Designing a minibinder against an ester cyclase

The target was an ester cyclase from Pseudomonadota: MTGADLPTLYRSYIACLNARDWANLDSFVHAEAHHNGRRIGLAGYRAMLEKDCEEIPDLHFDIRLLVCDPPRIASRLQFDCSPKGTFLGLPVNGRKVSFAENVFYEFRDERIASVWSVIDKAAIEAQLVGDSSNSAAPEQARQSP

The starting binder was a 68-residue miniprotein: IDLKLMERYRRNMRKILKGESEEKKKKVLNKLEEKFKEAKTNEDLIDAAAEVFYRYASEESYDILMGN

Modelled complex:
């Protein structure tokens, strides 16, 4: 993989997520992966994604901007989905929301070793203000896939 | 394997699960114990705790898991 097209590897990773191919996640995610400064490992990374997909059944990762400077990628992901309950502390409750996530990745051994993720929560909140608000919210889920 | 680290993760996971049903508490803590049995290094303990945490808890509770 050394000298391989890192953007092609990243697009394959996103395809793996969209296919829910958790058995193959170890091809893309380092065993000692860190997420937002926390070591969660491959198992923690998989568990996070599985929970995200359970809570957001229509979750789809759409690459809108991709910048590559090996061993790093910056990606802007678009989501148009319907979280079943509380998402990021917001009572989405099955409403369809549109938001972006900006993500920096650092790769090691042709696998994601570190992820720094920010989700545009304000965009979601603004969409909920335009709709009926809910009185209570469950605990906040994942910020990043 | 650091037994104090194991006990710290057990204690902290119980704090995170406070307010959950007894059924959920038992399910989650049993999963943690299963992963602890498979652990060979202290790094395996960290990964086990993170895996169970990210399946069953919100990210905002992570500092509780790791900090106490």
């Amino acid at each position: 993989m050394t000298g391989a097209d890192l953007p092609t590897l990243y697009r394959s990773y996103i395809a793996c997520l969209n296919a829910r191919d958790w058995a193959n996640l170890d091809s893309f995610v380092h065993a000692e992966a860190h997420h937002n400064g926390r070591r969660i490992g491959l198992a923690g990374y998989r568990a996070m994604l599985e929970k995200d997909c359970e809570e957001i059944p229509d979750l789809h990762f759409d690459i809108r901007l991709l910048v590559c400077d090996p061993p790093r990628i910056a990606s802007r992901l678009q989501f148009d989905c319907s979280p079943k309950g509380t998402f990021l502390g917001l009572p989405v409750n099955g409403r369809k929301v549109s938001f972006a996530e900006n993500v920096f990745y650092e790769f090691r051994d042709e696998r994601i070793a570190s992820v720094w993720s920010v989700i545009d929560k304000a965009a979601i909140e603004a969409q909920l203000v335009g709709d009926s608000s809910n009185s209570a919210a469950p605990e906040q889920a994942r910020q990043s896939p | 394997i650091d037994l104090k680290l194991m006990e710290r993760y057990r204690r902290n996971m119980r704090k995170i699960l406070k307010g959950e049903s007894e059924e959920k508490k038992k399910k989650v803590l049993n999963k943690l114990e299963e992963k602890f049995k498979e652990a060979k290094t202290n790094e395996d303990l960290i990964d086990a705790a993170a895996e169970v945490f990210y399946r069953y808890a919100s990210e905002e509770s992570y500092d509780i898991l790791m900090g106490n």

All structures and binding changes described here were predicted by computer, not measured at the bench.

The first design, R55->F in the binder's third helix, was predicted to weaken binding. R55 had formed a salt bridge with target E54, which an uncharged aromatic ring cannot do. The variant could not be placed reliably on the target, and the starting sequence remained the parent, the best design so far.

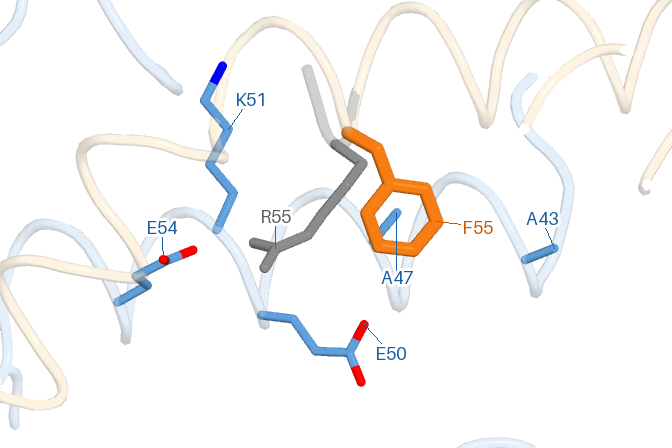
R55->F is overlaid on the parent's pose, with the old side chain gray, the new one orange, and target A47, E50, K51 and E54 blue. Dashes in these pictures mark polar contacts in a single prediction; the text goes by what most predictions agree on, which may be fewer bonds.

Predicted binding also fell with E59->L, in the loop after the third helix. The glutamate had paired with target R38. Leucine offers that arginine no opposite charge, a plausible cost, although no dependable complex emerged to show it.

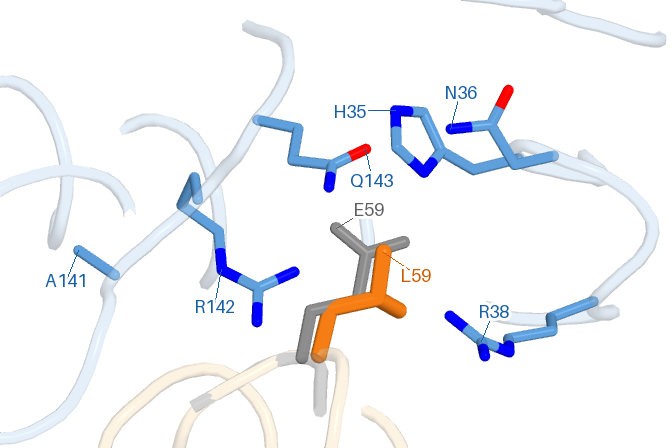
E59->L is laid onto the parent's pose near target H35, N36 and R38.

E59->I was likewise expected to weaken binding. Isoleucine branches closer to the backbone than leucine but is equally unable to form the salt bridge with target R38. Its own contacts were uncertain.

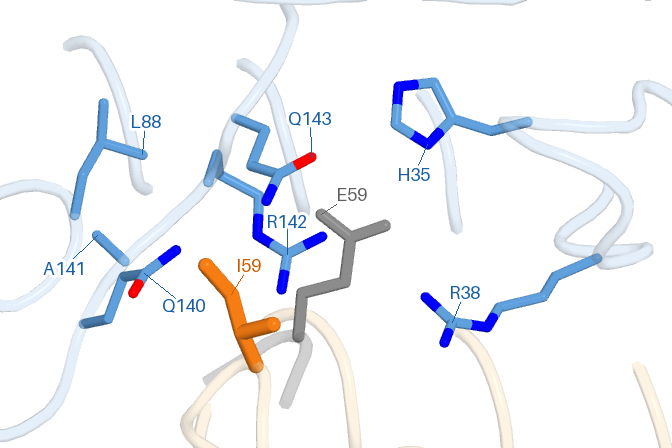
E59->I is superimposed on the parent near target H35, R38 and L88.

In the fourth helix, Y62->F weakened predicted binding. Y62 had rested against target R38 and formed a hydrogen bond to the backbone of target R39. Phenylalanine keeps the ring but lacks the hydroxyl, suggesting that this group mattered, though the variant's placement was too doubtful to show how.

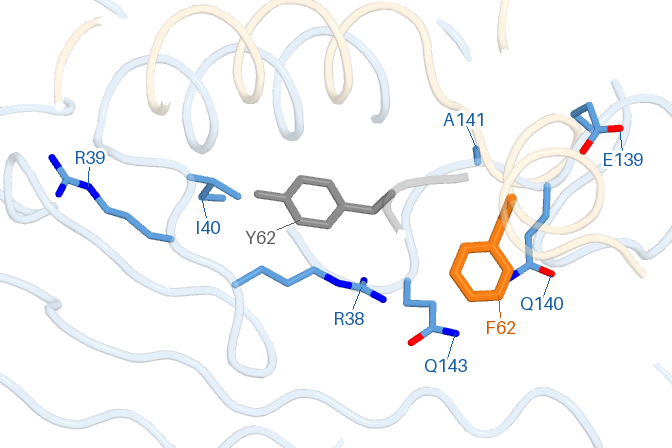
Y62->F is overlaid on the parent's pose beside target R38, R39 and I40.

With R55->K, the design was predicted to bind more weakly than the parent. Lysine kept the positive charge that had paired with target E54, yet gave no trustworthy complex. Charge alone was apparently insufficient, and arginine's longer reach and broad, hydrogen-bonding tip may have counted too.

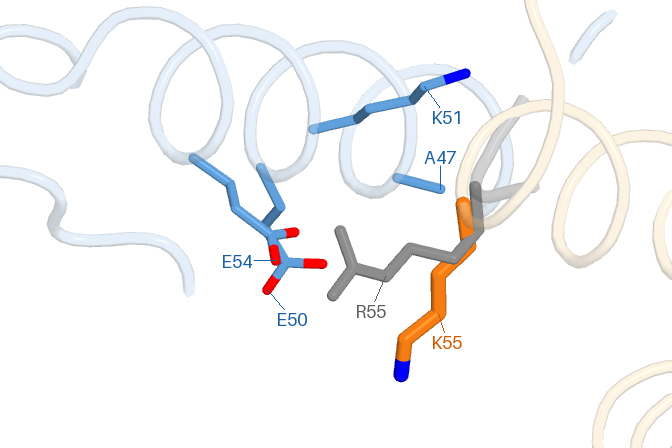
R55->K is shown with target A47, E50, K51 and E54.

E59->T lowered the computed binding strength. Threonine is polar, but too short and neutral to replace the salt bridge with target R38, and its position was unresolved. What it shared with leucine and isoleucine was the missing negative charge, the simplest reading of all three results.

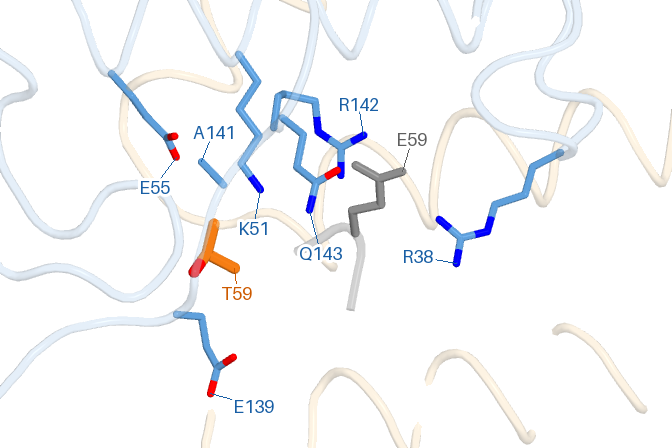
E59->T is laid onto the parent's pose near target R38, K51 and E55.

Back in the third helix, Y54->F was predicted to weaken binding. Y54 had lain against the hydrophobic side chains of target I40 and M48. Phenylalanine should suit such a patch, so the parent's contacts did not explain the loss, and the variant had no reliable ones to compare.

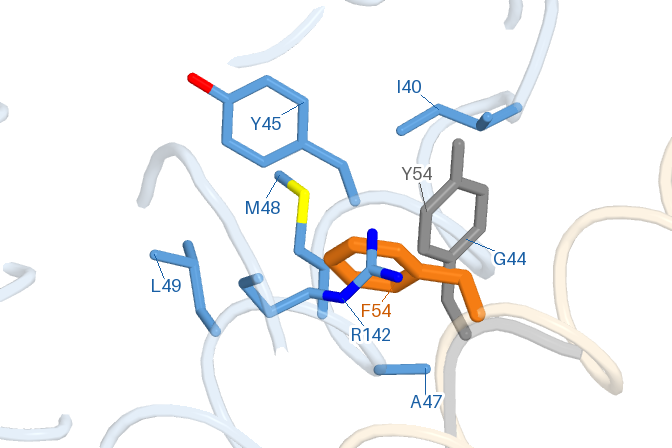
Y54->F is superimposed on the parent near target I40, G44 and M48.

Weaker binding was also predicted for the loop substitution E60->R. E60 had sat near target E139, so reversing its charge might have turned repulsion into attraction. No convincing complex appeared, however, and the reason remained unclear.

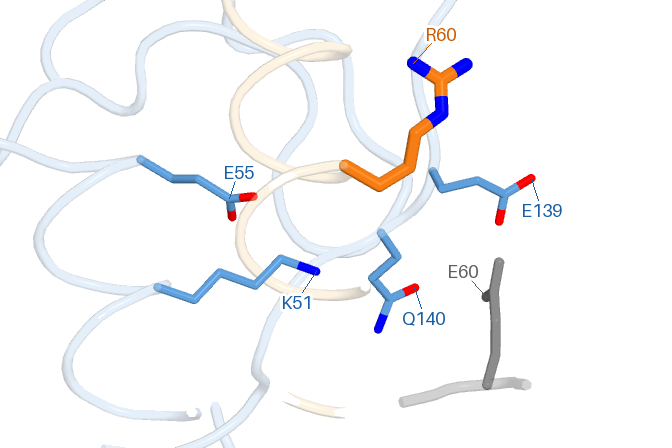
E60->R is overlaid on the parent's pose near target K51, E55, E139 and Q140.

Y62->N reduced the expected affinity. Asparagine can form hydrogen bonds, but has neither the ring that had covered target R38 nor tyrosine's reach toward the backbone of target R39. Either loss could have contributed, as the new arrangement was uncertain.

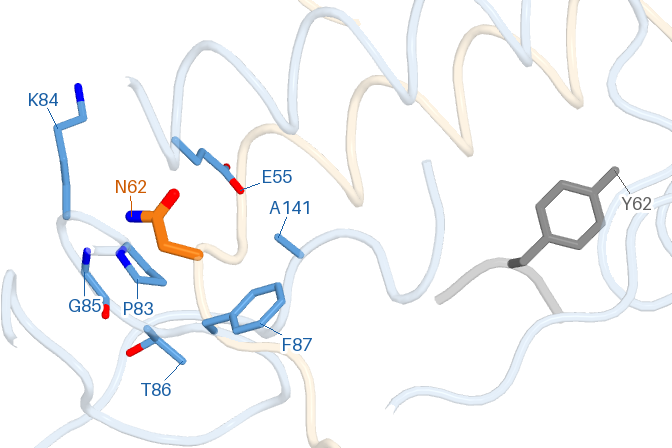
Y62->N is laid onto the parent's pose with target E55, P83, K84 and F87.

Y54->R was predicted to weaken binding as well. It replaced the ring on target I40 and M48 with a flexible, charged side chain, probably a poor match for that nonpolar surface. The variant found no clear placement, and the starting sequence was still the parent.

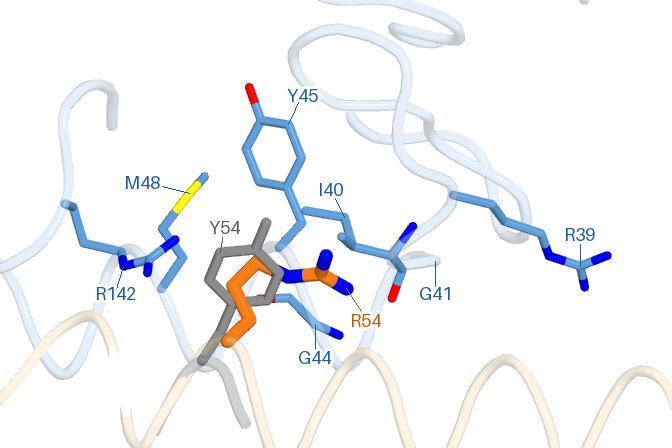
Y54->R is superimposed on the parent near target I40, G44 and M48.

I46->E, in the third helix, was predicted to strengthen binding. Both isoleucine and glutamate only grazed target R39, so no new contact accounted for the gain. A negative charge near that arginine may have helped through longer-range attraction. This design became the parent.

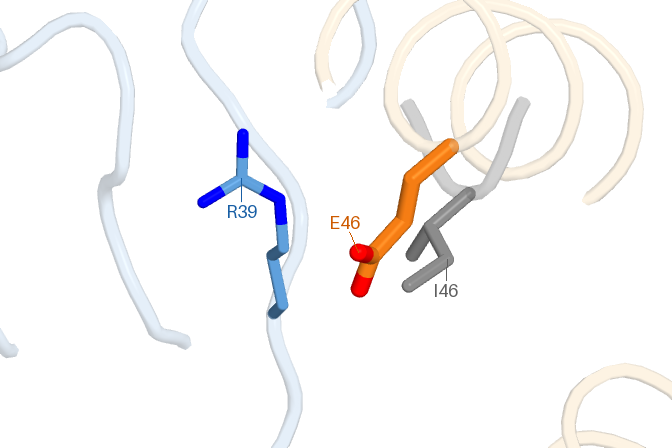
I46->E is shown beside target R39.

On the new parent, R11->K in the first helix weakened predicted binding. R11 had made no consistent contact with the target, and the variant could not be positioned with confidence. The interface therefore offered no explanation, and R11 was retained.

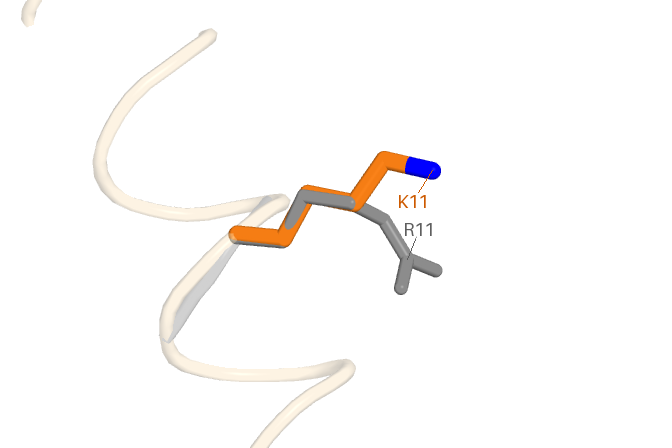
R11->K is overlaid on the parent's pose, with no target residue close enough to draw.

A large drop in predicted binding followed D47->M in the third helix. D47 had formed a salt bridge with target R39, which neutral methionine cannot supply. Although the variant's contacts were unresolved, the result suggested that this charge pair was important and that the neighbouring binder residue E46 could not stand in for it.

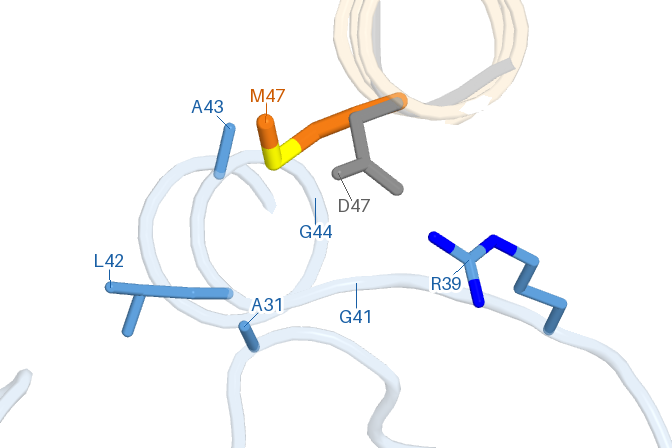
D47->M is laid onto the parent's pose near target R39, G41, L42 and A43.

In the loop after the third helix, A57->L strengthened predicted binding. Alanine had only brushed target K51 in this parent, and leucine did the same. The larger side chain may have steadied the loop, but the contacts revealed no cause. L57 was carried forward with E46.

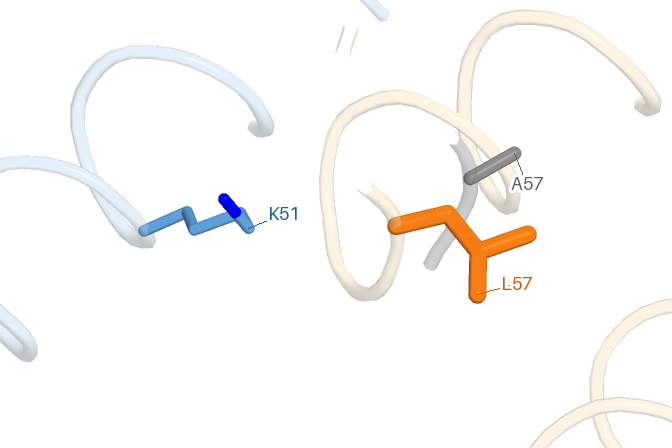
A57->L is shown beside target K51.

Y62->F, repeated on this parent, was predicted to weaken binding greatly. Tyrosine and phenylalanine both lay against target R38, and here the parent showed no steady hydrogen bond from Y62 to the target. The hydroxyl again seemed to matter, for a reason these contacts did not show.

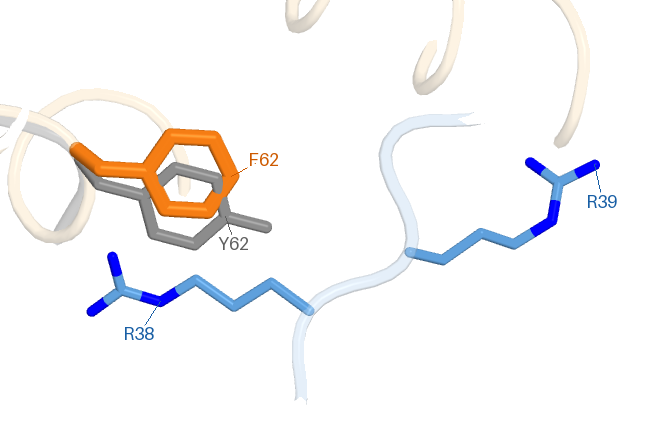
Y62->F is shown with target R38 and R39.

For A50->L, in the third helix, the prediction was much stronger binding. Alanine had scarcely reached target R39 and I40, whereas leucine settled against both. Binder E46 also gained a salt bridge with target R39. Leucine probably filled spare room beside the isoleucine and the arginine's hydrocarbon stem, and may have held the charged tip where E46 could meet it. The parent now carried E46, L50 and L57.

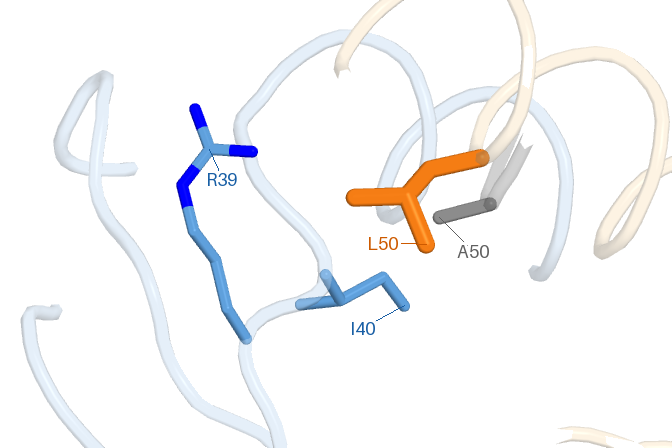
A50->L is shown with target R39 and I40.

In this background, Y62->F sharply weakened predicted binding. The ring stayed against target R38, but the hydrogen bond to the backbone of target R39, present in this parent, disappeared. So did a salt bridge between binder D63 and target R38. The hydroxyl may thus have helped position this part of the fourth helix, and tyrosine was preferred in all three backgrounds.

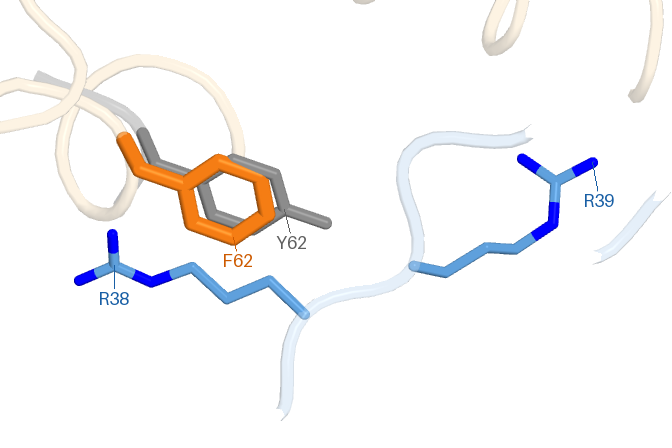
Y62->F is drawn beside target R38 and R39.

R55->E was expected to make binding far weaker. R55 had lain against target A47 while pairing with target E54. Glutamate lost the salt bridge and made only glancing contact with target A47 and K51. Together with the phenylalanine and lysine results, this suggested that the site favoured both the charge and the shape of arginine.

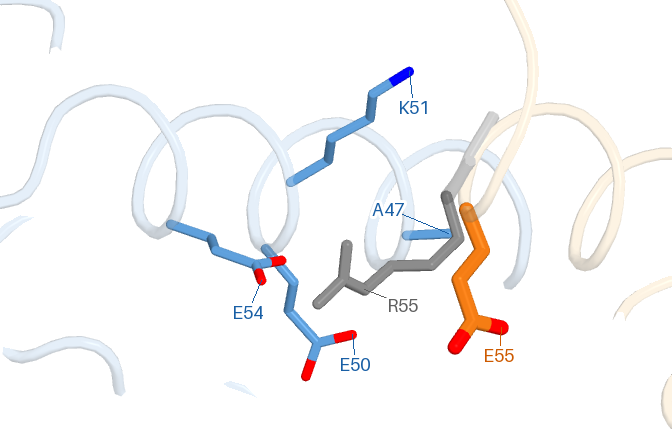
R55->E is shown with target A47, E50, K51 and E54.

The loop substitution S58->Y was predicted to weaken binding severely. Serine had no lasting contact with the target, and the variant gave no credible complex. A bulky ring might have crowded the interface or distorted the loop, but the contacts could not establish either. The parent was kept.

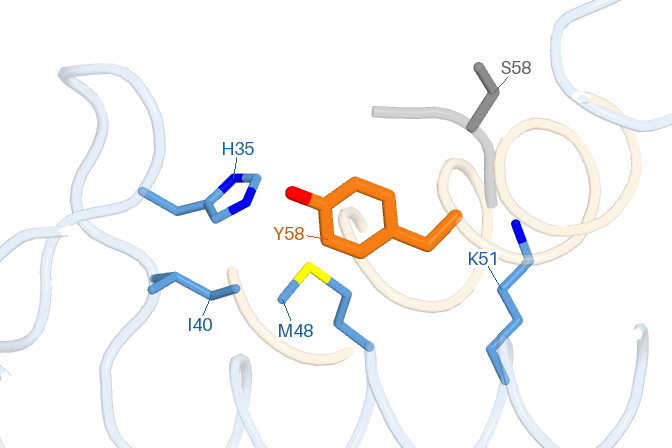
S58->Y is overlaid on the parent's pose near target H35, I40, M48 and K51.

The best design overall was I46->E + A50->L + A57->L, which had a confidently modelled interface and was predicted to bind far more strongly than the starting binder.

Its sequence was: IDLKLMERYRRNMRKILKGESEEKKKKVLNKLEEKFKEAKTNEDLEDAALEVFYRYLSEESYDILMGN

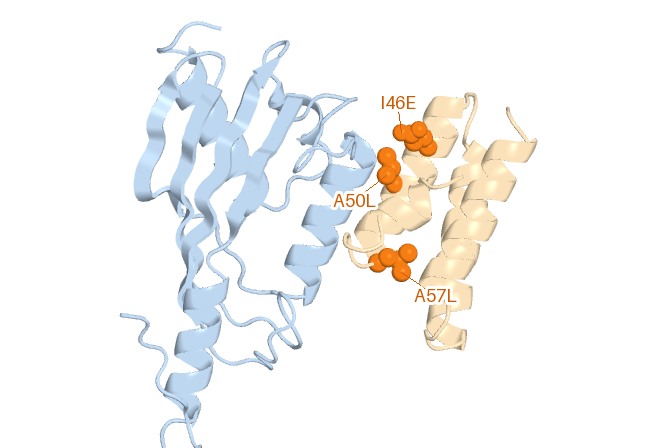
The whole final complex is shown with the target pale blue, the binder pale orange, and the side chains of I46->E + A50->L + A57->L as orange spheres.

The predictions favoured a binder that met target R38 and R39 with acidic side chains and covered the adjacent nonpolar surface. The binder's third helix carried most of this interface. Its E46 and D47 paired with target R39, its L50 lay against target R39 and I40, and its E51 rested on target A43. Tyrosine was preferred at binder position 54, covering target I40, G44 and M48, and arginine at position 55, lying across target A47 and pairing with target E54. In the fourth helix, Y62 supplied a ring against target R38 and a hydrogen bond to the backbone of target R39, while D63 paired with target R38. In the binder's loop, leucine was favoured over alanine at 57, and glutamate was preferred at 59 in the starting design, although its salt bridge was absent from the final interface.

The predictions argued against removing the charge of binder D47 or E59, reversing that of E60, or placing a bulky ring at 58. They also warned against seemingly mild swaps in the binder: lysine for arginine at 11 or 55, and phenylalanine for tyrosine at 54 or 62.